Interviewer: The surface this binder covers is a helix and a neighbouring strand on DNA polymerase subunit beta from an Acidobacteriota bacterium.

The target reads: MDALPPLIAGKLPEVRALCEKYHVKRLGVFGSVAKGTFDPERSDIDFVVEFDEDPTNTRYGWGGRLLAILSDLENVFGRKVDVVERRAIENPYFHQVLALTERPVYERTRAA

The starting binder, a 70-residue minibinder, reads: PSKQDMIDVIVNSLKKYLPKEVNERRARAAARGLSNTTVYDMYTVLMEALRMGEGVPEILEIILKILNNQ

Structure prediction before any mutation:
Amino acid sequence: MDALPPLIAGKLPEVRALCEKYHVKRLGVFGSVAKGTFDPERSDIDFVVEFDEDPTNTRYGWGGRLLAILSDLENVFGRKVDVVERRAIENPYFHQVLALTERPVYERTRAA
Amino acid sequence: PSKQDMIDVIVNSLKKYLPKEVNERRARAAARGLSNTTVYDMYTVLMEALRMGEGVPEILEIILKILNNQ
Repeated sequence: MDALPPLIAGKLPEVRALCEKYHVKRLGVFGSVAKGTFDPERSDIDFVVEFDEDPTNTRYGWGGRLLAILSDLENVFGRKVDVVERRAIENPYFHQVLALTERPVYERTRAA
Repeated sequence: PSKQDMIDVIVNSLKKYLPKEVNERRARAAARGLSNTTVYDMYTVLMEALRMGEGVPEILEIILKILNNQ
């Protein structure tokens, strides 16, 4: 079981609340955070998100949820974050980076 | 489009839809300090809202919130 960096692990309750708020199906971290090359003083946190098919916030749409969770995650962690929507990734190199480095943070359980 | 092109679209849209809320110079400076990934996220989400004709002011409010947090 791959451990999350303490920076992220210490905020899991807040991150889970955001994932529920925005109907996230799964959220992962990747890049320097997941590879152990993360510099706590300098590095952005890279998230990859997949949203559920829930239509509940039609005013923002799926794109609006991406920007909103980005804003809230920056507030939670007190630093810049990047958020990439998994379904929008077309670059095969990027898919390869995710396959090698992604660590799960949140996954919705249907039976919960 | 280049990062500068995307920033131009974002800031020009803020000026059009939220003219009383945006400071153009601050918005441009904040946007240039964002990662390419975040600027691309803002740009693509905004372009989709513009294409659909729905949610443009709401998207721009979120964009402005992110920019003002810089």

How do they meet?

Designer: Every structure and binding effect here is computed, not measured. Binder helices 3 and 4 lie against the target helix around L66, L67 and L70. Binder S35 and T38 hydrogen bond to D82 on the target strand, and the backbone of binder G33 bonds to target K80.

Interviewer: The starting design is the current lead. Binder V45, in helix 3, rests against target G63 and L67. Does the V45->I candidate outperform it?

Designer: No, it is predicted to underperform, and no reliable bound arrangement emerges. Isoleucine adds just one carbon, which this version of the interface may not accommodate.

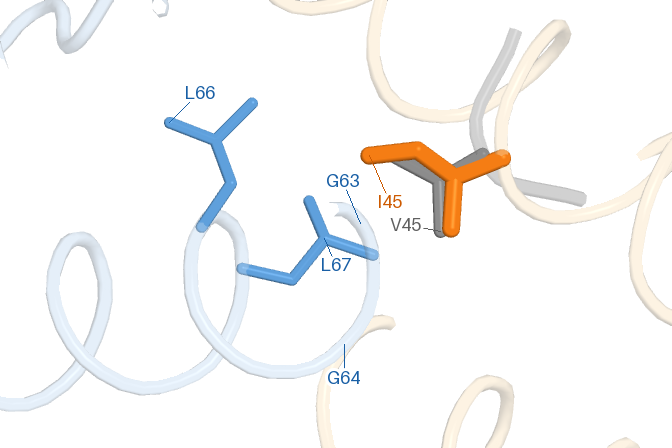
V45->I beside target G63, G64, L66 and L67, with the old side chain gray, the new one orange and target residues blue. Each close-up shows one of several predicted models, with close polar atoms joined by dashes; some don't hold up in repeat predictions, and the text doesn't count them.

Interviewer: Binder S35 bonds to target D82 from a loop. Would S35->R strengthen the grip?

Designer: No, the modelled grip weakens and the placement becomes uncertain. Arginine looks attractive near an aspartate, but its long side chain probably cannot reproduce serine's short-range bond.

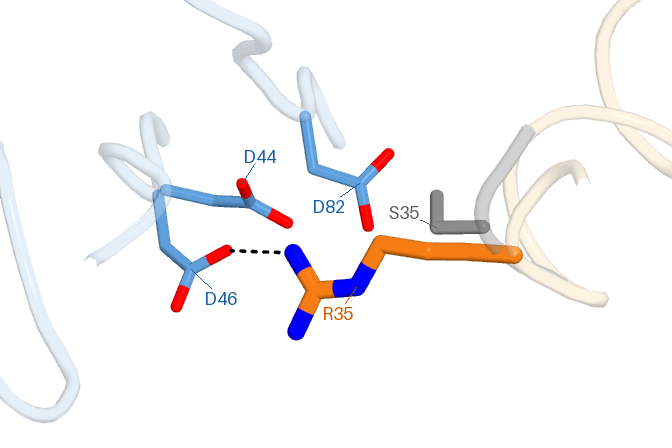
S35->R with target D44, D46 and D82.

Interviewer: Binder T38, in helix 3, also bonds to target D82, while K65 in helix 4 grazes target S71 and D72. Does binding rise with T38->I and K65->N?

Designer: No, predicted binding falls, with no dependable pose. Isoleucine has no hydroxyl to offer D82, a plausible cause, though either substitution could contribute.

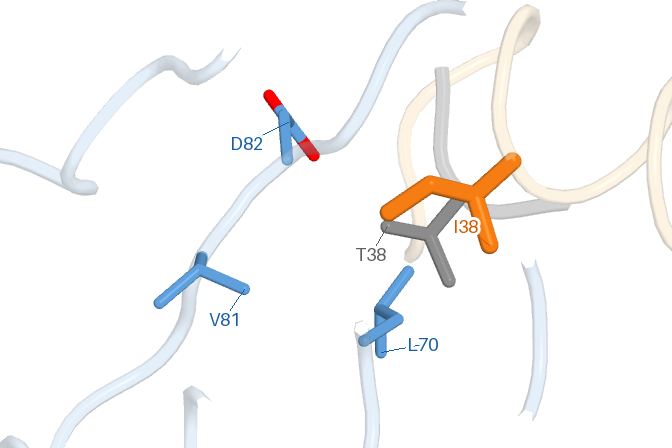
T38->I with target L70, V81 and D82.

Interviewer: Binder I59, in helix 4, only brushes target Y60, G64 and L67. Is binding diminished by I59->M?

Designer: Yes, it is diminished in the prediction, and the pose is unclear. Such light contacts explain little. Isoleucine's branched shape may help brace the binder's own helices.

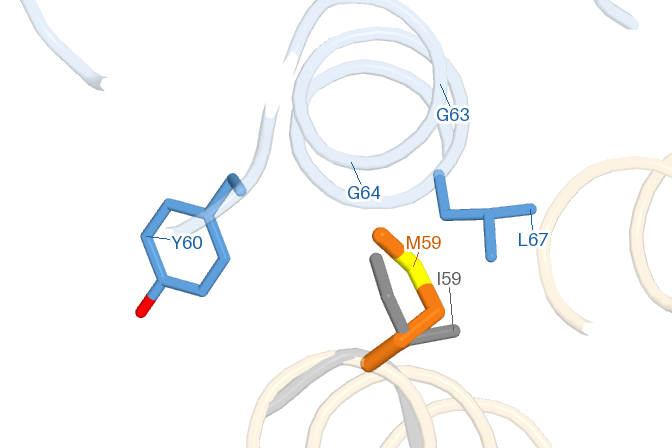
I59->M laid onto the earlier pose, near target Y60, G63, G64 and L67.

Interviewer: Back to binder S35 and its bond to target D82. How does S35->P compare with the current lead?

Designer: Its expected affinity falls short, without a convincing complex. Proline restricts the loop and, like arginine, removes the hydroxyl, so that small hydrogen-bond donor seems important.

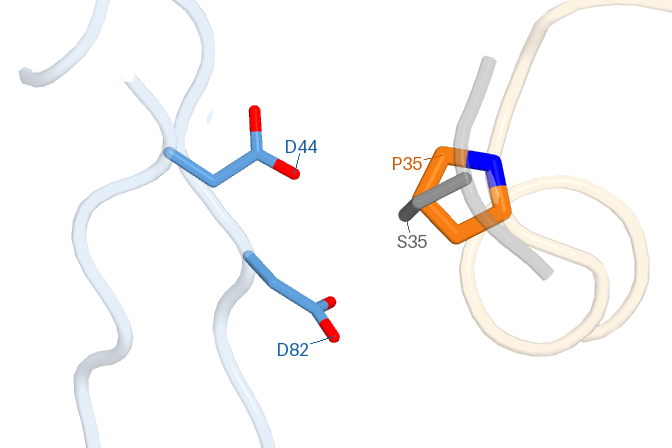
S35->P with target D44 and D82.

Interviewer: In binder helix 4, E58 lies against target R59 and Y60, forming a salt bridge with R59, and I66 sits on target L70 and S71. Does E58->A with I66->V outperform the current lead?

Designer: No, it is computed to underperform, and its position is unresolved. The pair removes a charge and trims a hydrophobic contact, and I cannot separate those effects.

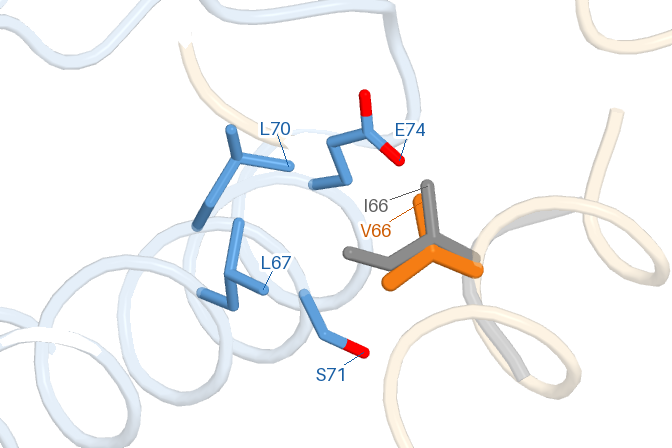
I66->V laid onto the earlier pose, near target L67, L70, S71 and E74.

Interviewer: Binder D41, in helix 3, leans on target L66. Would D41->N strengthen the grip?

Designer: Yes, predicted binding strengthens greatly. N41 keeps the L66 contact and adds a hydrogen bond to the backbone of target V83, although binder I62 loses touch with target Y60. Asparagine is nearly the same size as aspartate, but it can donate a hydrogen bond and brings no charge to a hydrophobic patch. Both probably help. This candidate becomes the current lead.

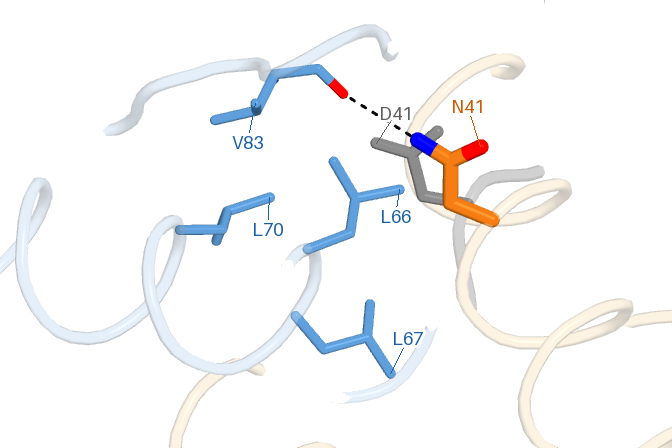
D41->N with target L66, L67, L70 and V83.

Interviewer: Binder I59 now sits against target Y60, and binder K65 skims target S71. Does binding rise with I59->V and K65->L?

Designer: No, it falls sharply in the model, leaving no trustworthy pose. Valine may pack less fully, and leucine puts a greasy group on a polar edge. Either could be responsible.

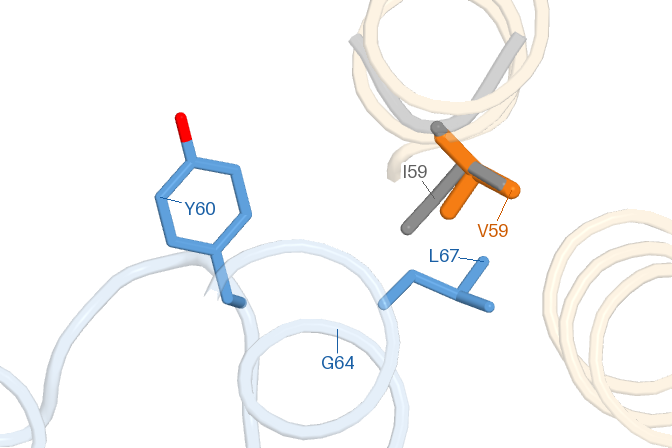
I59->V with target Y60, G64 and L67.

Interviewer: Binder T38 bonds to target D82, and M42, also in helix 3, just reaches target L67. Is binding diminished by T38->S with M42->K?

Designer: Yes, it is predicted to be greatly diminished, and the binder finds no clear seat. Serine keeps the hydroxyl, so the trouble may be threonine's lost methyl, the new charge near L67, or both.

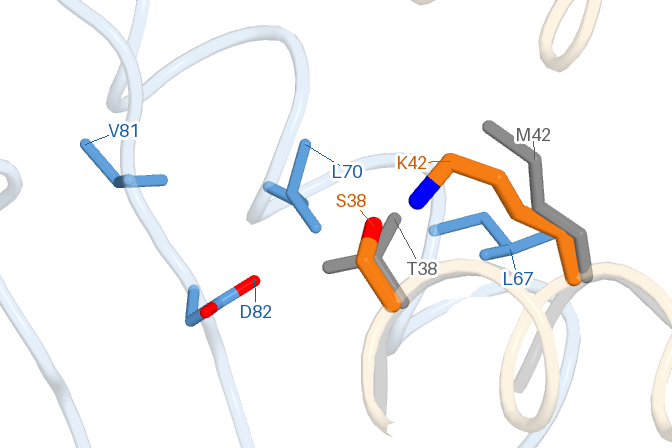
T38->S and M42->K laid onto the earlier pose, near target L67, L70, V81 and D82.

Interviewer: Binder G55, in a loop, grazes target Y60, while I62 in helix 4 covers target L67 and A68. How does G55->Y with I62->Y compare?

Designer: Its computed affinity falls far short, with no settled arrangement. Two large rings could crowd the interface, and losing glycine could strain the loop.

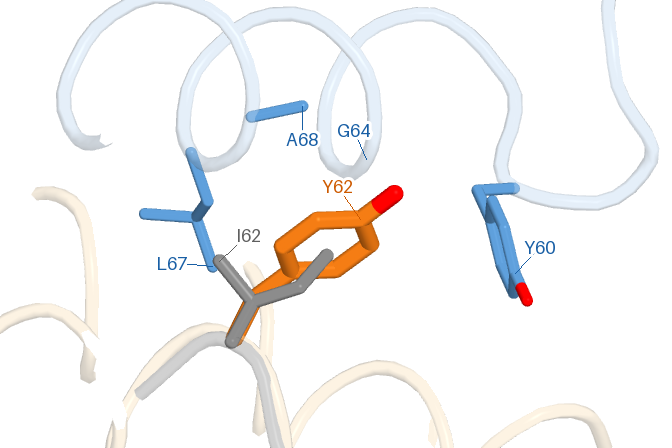
I62->Y with target Y60, G64, L67 and A68.

Interviewer: Binder T37, in helix 3, lightly touches target V83 and V84. Binder N41 contacts target L66 and bonds to the V83 backbone. Does T37->L with N41->L outperform the current lead?

Designer: No, it underperforms badly in the prediction, and the pose is unreliable. Leucine's side chain cannot make N41's hydrogen bond, which likely matters, though added bulk at 37 may also hurt.

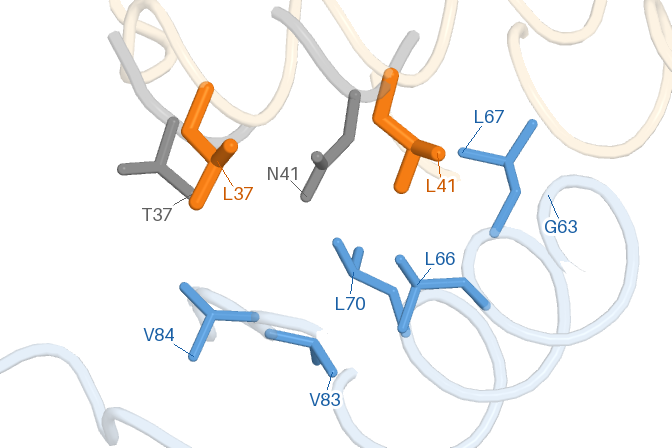
N41->L and T37->L with target L66, L67, L70, V83 and V84.

Interviewer: Binder N69, at the end of helix 4, hydrogen bonds to target E74. Would N69->Q strengthen the grip?

Designer: Yes, the modelled grip strengthens. Q69 bonds to both target S71 and E74, presumably because the extra methylene lets its amide reach both. This candidate, carrying N41 and Q69, is now the current lead.

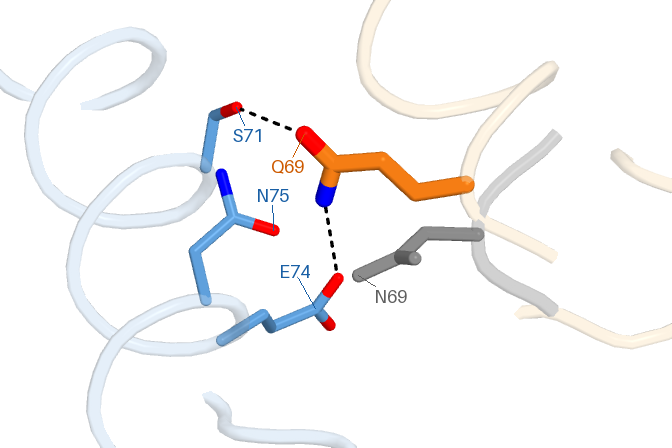
N69->Q with target S71, E74 and N75.

Interviewer: Binder N41 still touches target L66 and bonds to V83, while binder E58 now has no lasting target contact. Does binding rise with N41->H and E58->A?

Designer: No, predicted binding falls steeply. Yet H41 keeps both interactions and A58 stays clear of the target, so the contacts do not explain it. The ring may fit less comfortably, or E58 may matter indirectly.

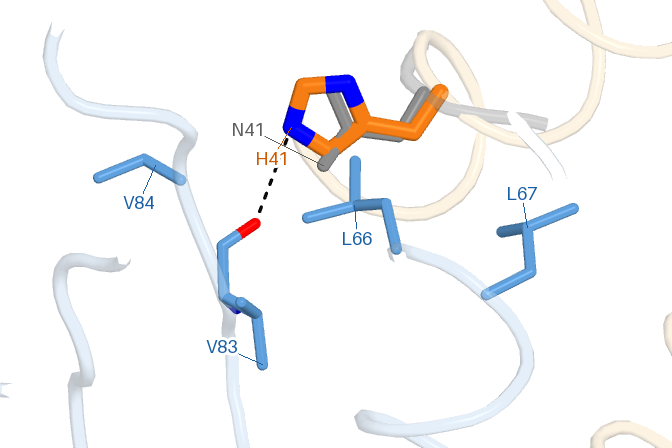
N41->H with target L66, L67, V83 and V84.

Interviewer: In the current lead, binder T38 rests on target L70 as well as bonding to D82. Is binding diminished by T38->L alone?

Designer: Yes, the computed loss is large, and no credible pose remains. This isolates position 38. Threonine apparently serves both neighbours, with a hydroxyl for the aspartate and a methyl for the leucine. Its replacement is bulkier and purely hydrophobic.

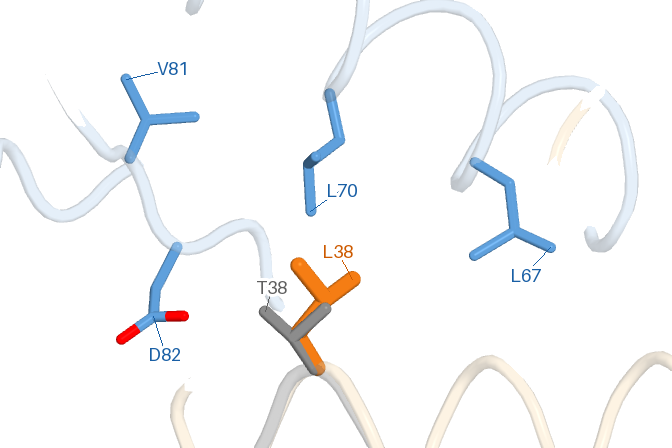
T38->L laid onto the earlier pose, near target L67, L70, V81 and D82.

Interviewer: Binder I66 lies across target L67, L70 and S71. How does I66->L compare?

Designer: It falls short in predicted affinity. L66 on the binder touches the same three residues, so the difference may lie in shape, with isoleucine's branching fitting more snugly.

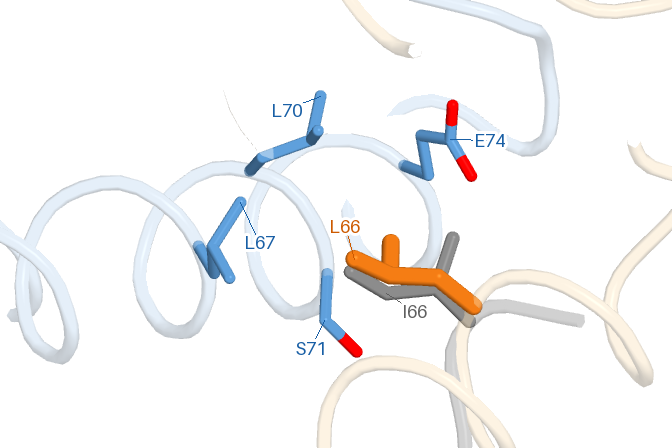
I66->L with target L67, L70, S71 and E74.

Interviewer: Binder K3, in helix 1, makes no regular target contact, and binder V45 sits on target G63 and L67. Does K3->R with V45->I outperform the current lead?

Designer: Yes, it is predicted to outperform. I45 keeps both contacts and also reaches target L66, while R3 stays off the target. Fuller packing is a plausible reason, but V45->I alone lowered predicted binding in the starting design. N41 and Q69 may have made the setting more receptive, or R3 may help indirectly. Both substitutions go into the current lead.

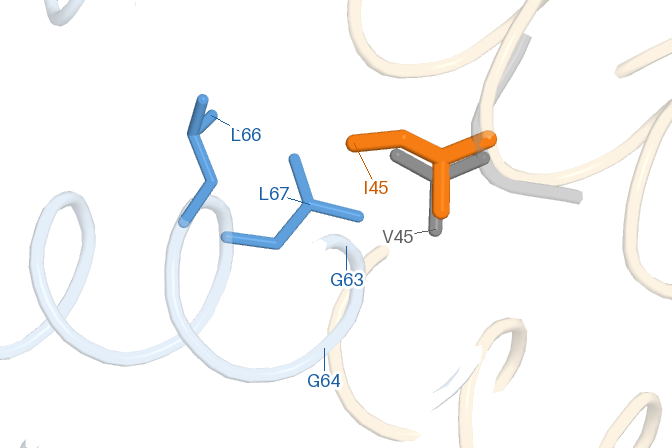
V45->I with target G63, G64, L66 and L67.

Interviewer: Binder N68, in helix 4, has no persistent target contact. Would N68->E strengthen the grip?

Designer: No, modelled binding stays roughly where it was. E68 does not engage the target either, so its charge probably just meets solvent. It is not kept.

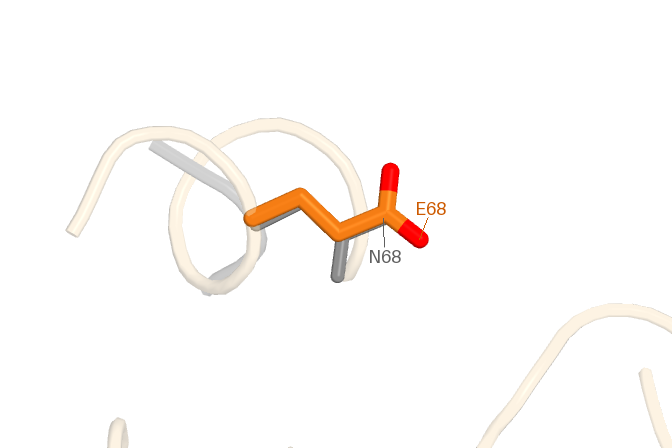
N68->E, with no target residue close enough to draw.

Interviewer: Binder I62 covers target L67 and A68. Does binding rise after I62->K?

Designer: No, it stays about flat in the prediction. K62 retains both contacts and adds target G64, while binder I59 gains contact with L67. Lysine's hydrocarbon stem can probably stand in for isoleucine, with its charged tip pointing outward. The current lead keeps I62.

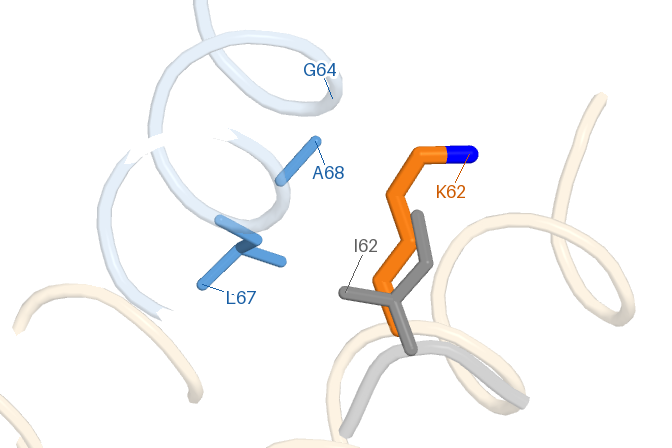
I62->K with target G64, L67 and A68.

Interviewer: Neither binder E21, in a loop, nor binder E58 holds a steady target contact. Is binding diminished by E21->R with E58->D?

Designer: No, predicted binding is essentially undiminished, though no better. R21 stays away from the target and D58 only brushes target R59, which suggests both are peripheral here. Neither is kept.

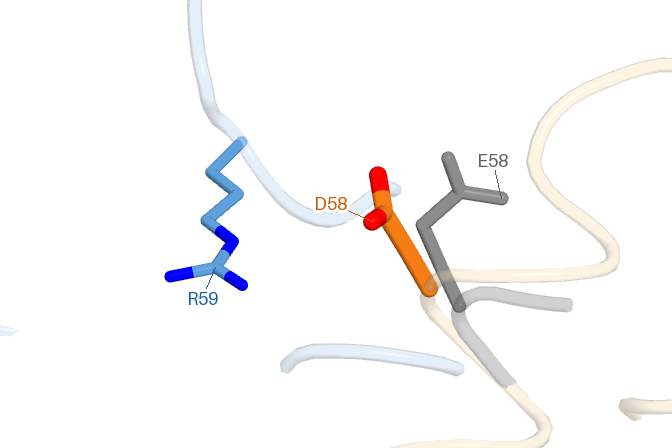
E58->D with target R59.

Interviewer: Which design comes out best overall?

Designer: The one with K3->R, D41->N, V45->I and N69->Q. It is predicted to bind far better than the starting design, with a confidently modelled interface.

Its sequence is: PSRQDMIDVIVNSLKKYLPKEVNERRARAAARGLSNTTVYNMYTILMEALRMGEGVPEILEIILKILNQQ

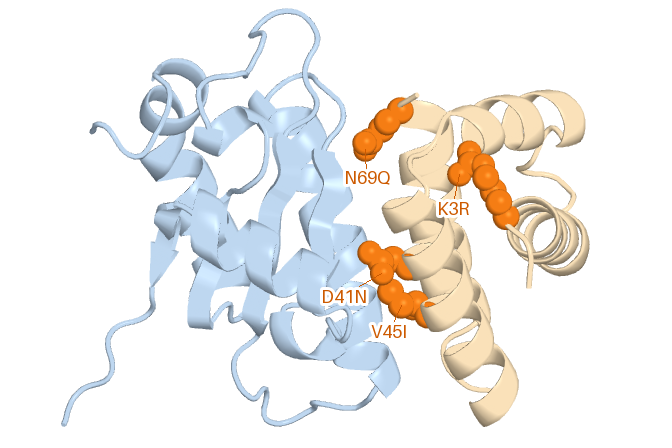
The whole final complex, with the target pale blue, the binder pale orange and the side chains that differ from the start as orange spheres.

Interviewer: What does this target want from a binder?

Designer: Along the strand, the predictions favor compact polar side chains: binder S35 and T38 bonding to target D82, and a neutral amide at 41 bonding to the V83 backbone. Binder T37 also rests on D82, and the G33 backbone holds target K80.

Over the target helix, they favor aliphatic packing on L66, L67 and L70, supplied by binder I45, I62, I63 and I66. Position 66 prefers isoleucine to leucine, 62 tolerates lysine, and isoleucine at 45 is favored only alongside the other substitutions. At the polar edge, glutamine at 69 reaches target S71 and E74.

They argue against removing the hydroxyls at 35 and 38, putting aspartate back at 41, or exchanging I59 for methionine. Bulkier residues at 41 and tyrosine at 62 also look risky, although they appear only in paired substitutions. Changing charge at outlying positions such as 21 and 68 shows no predicted benefit.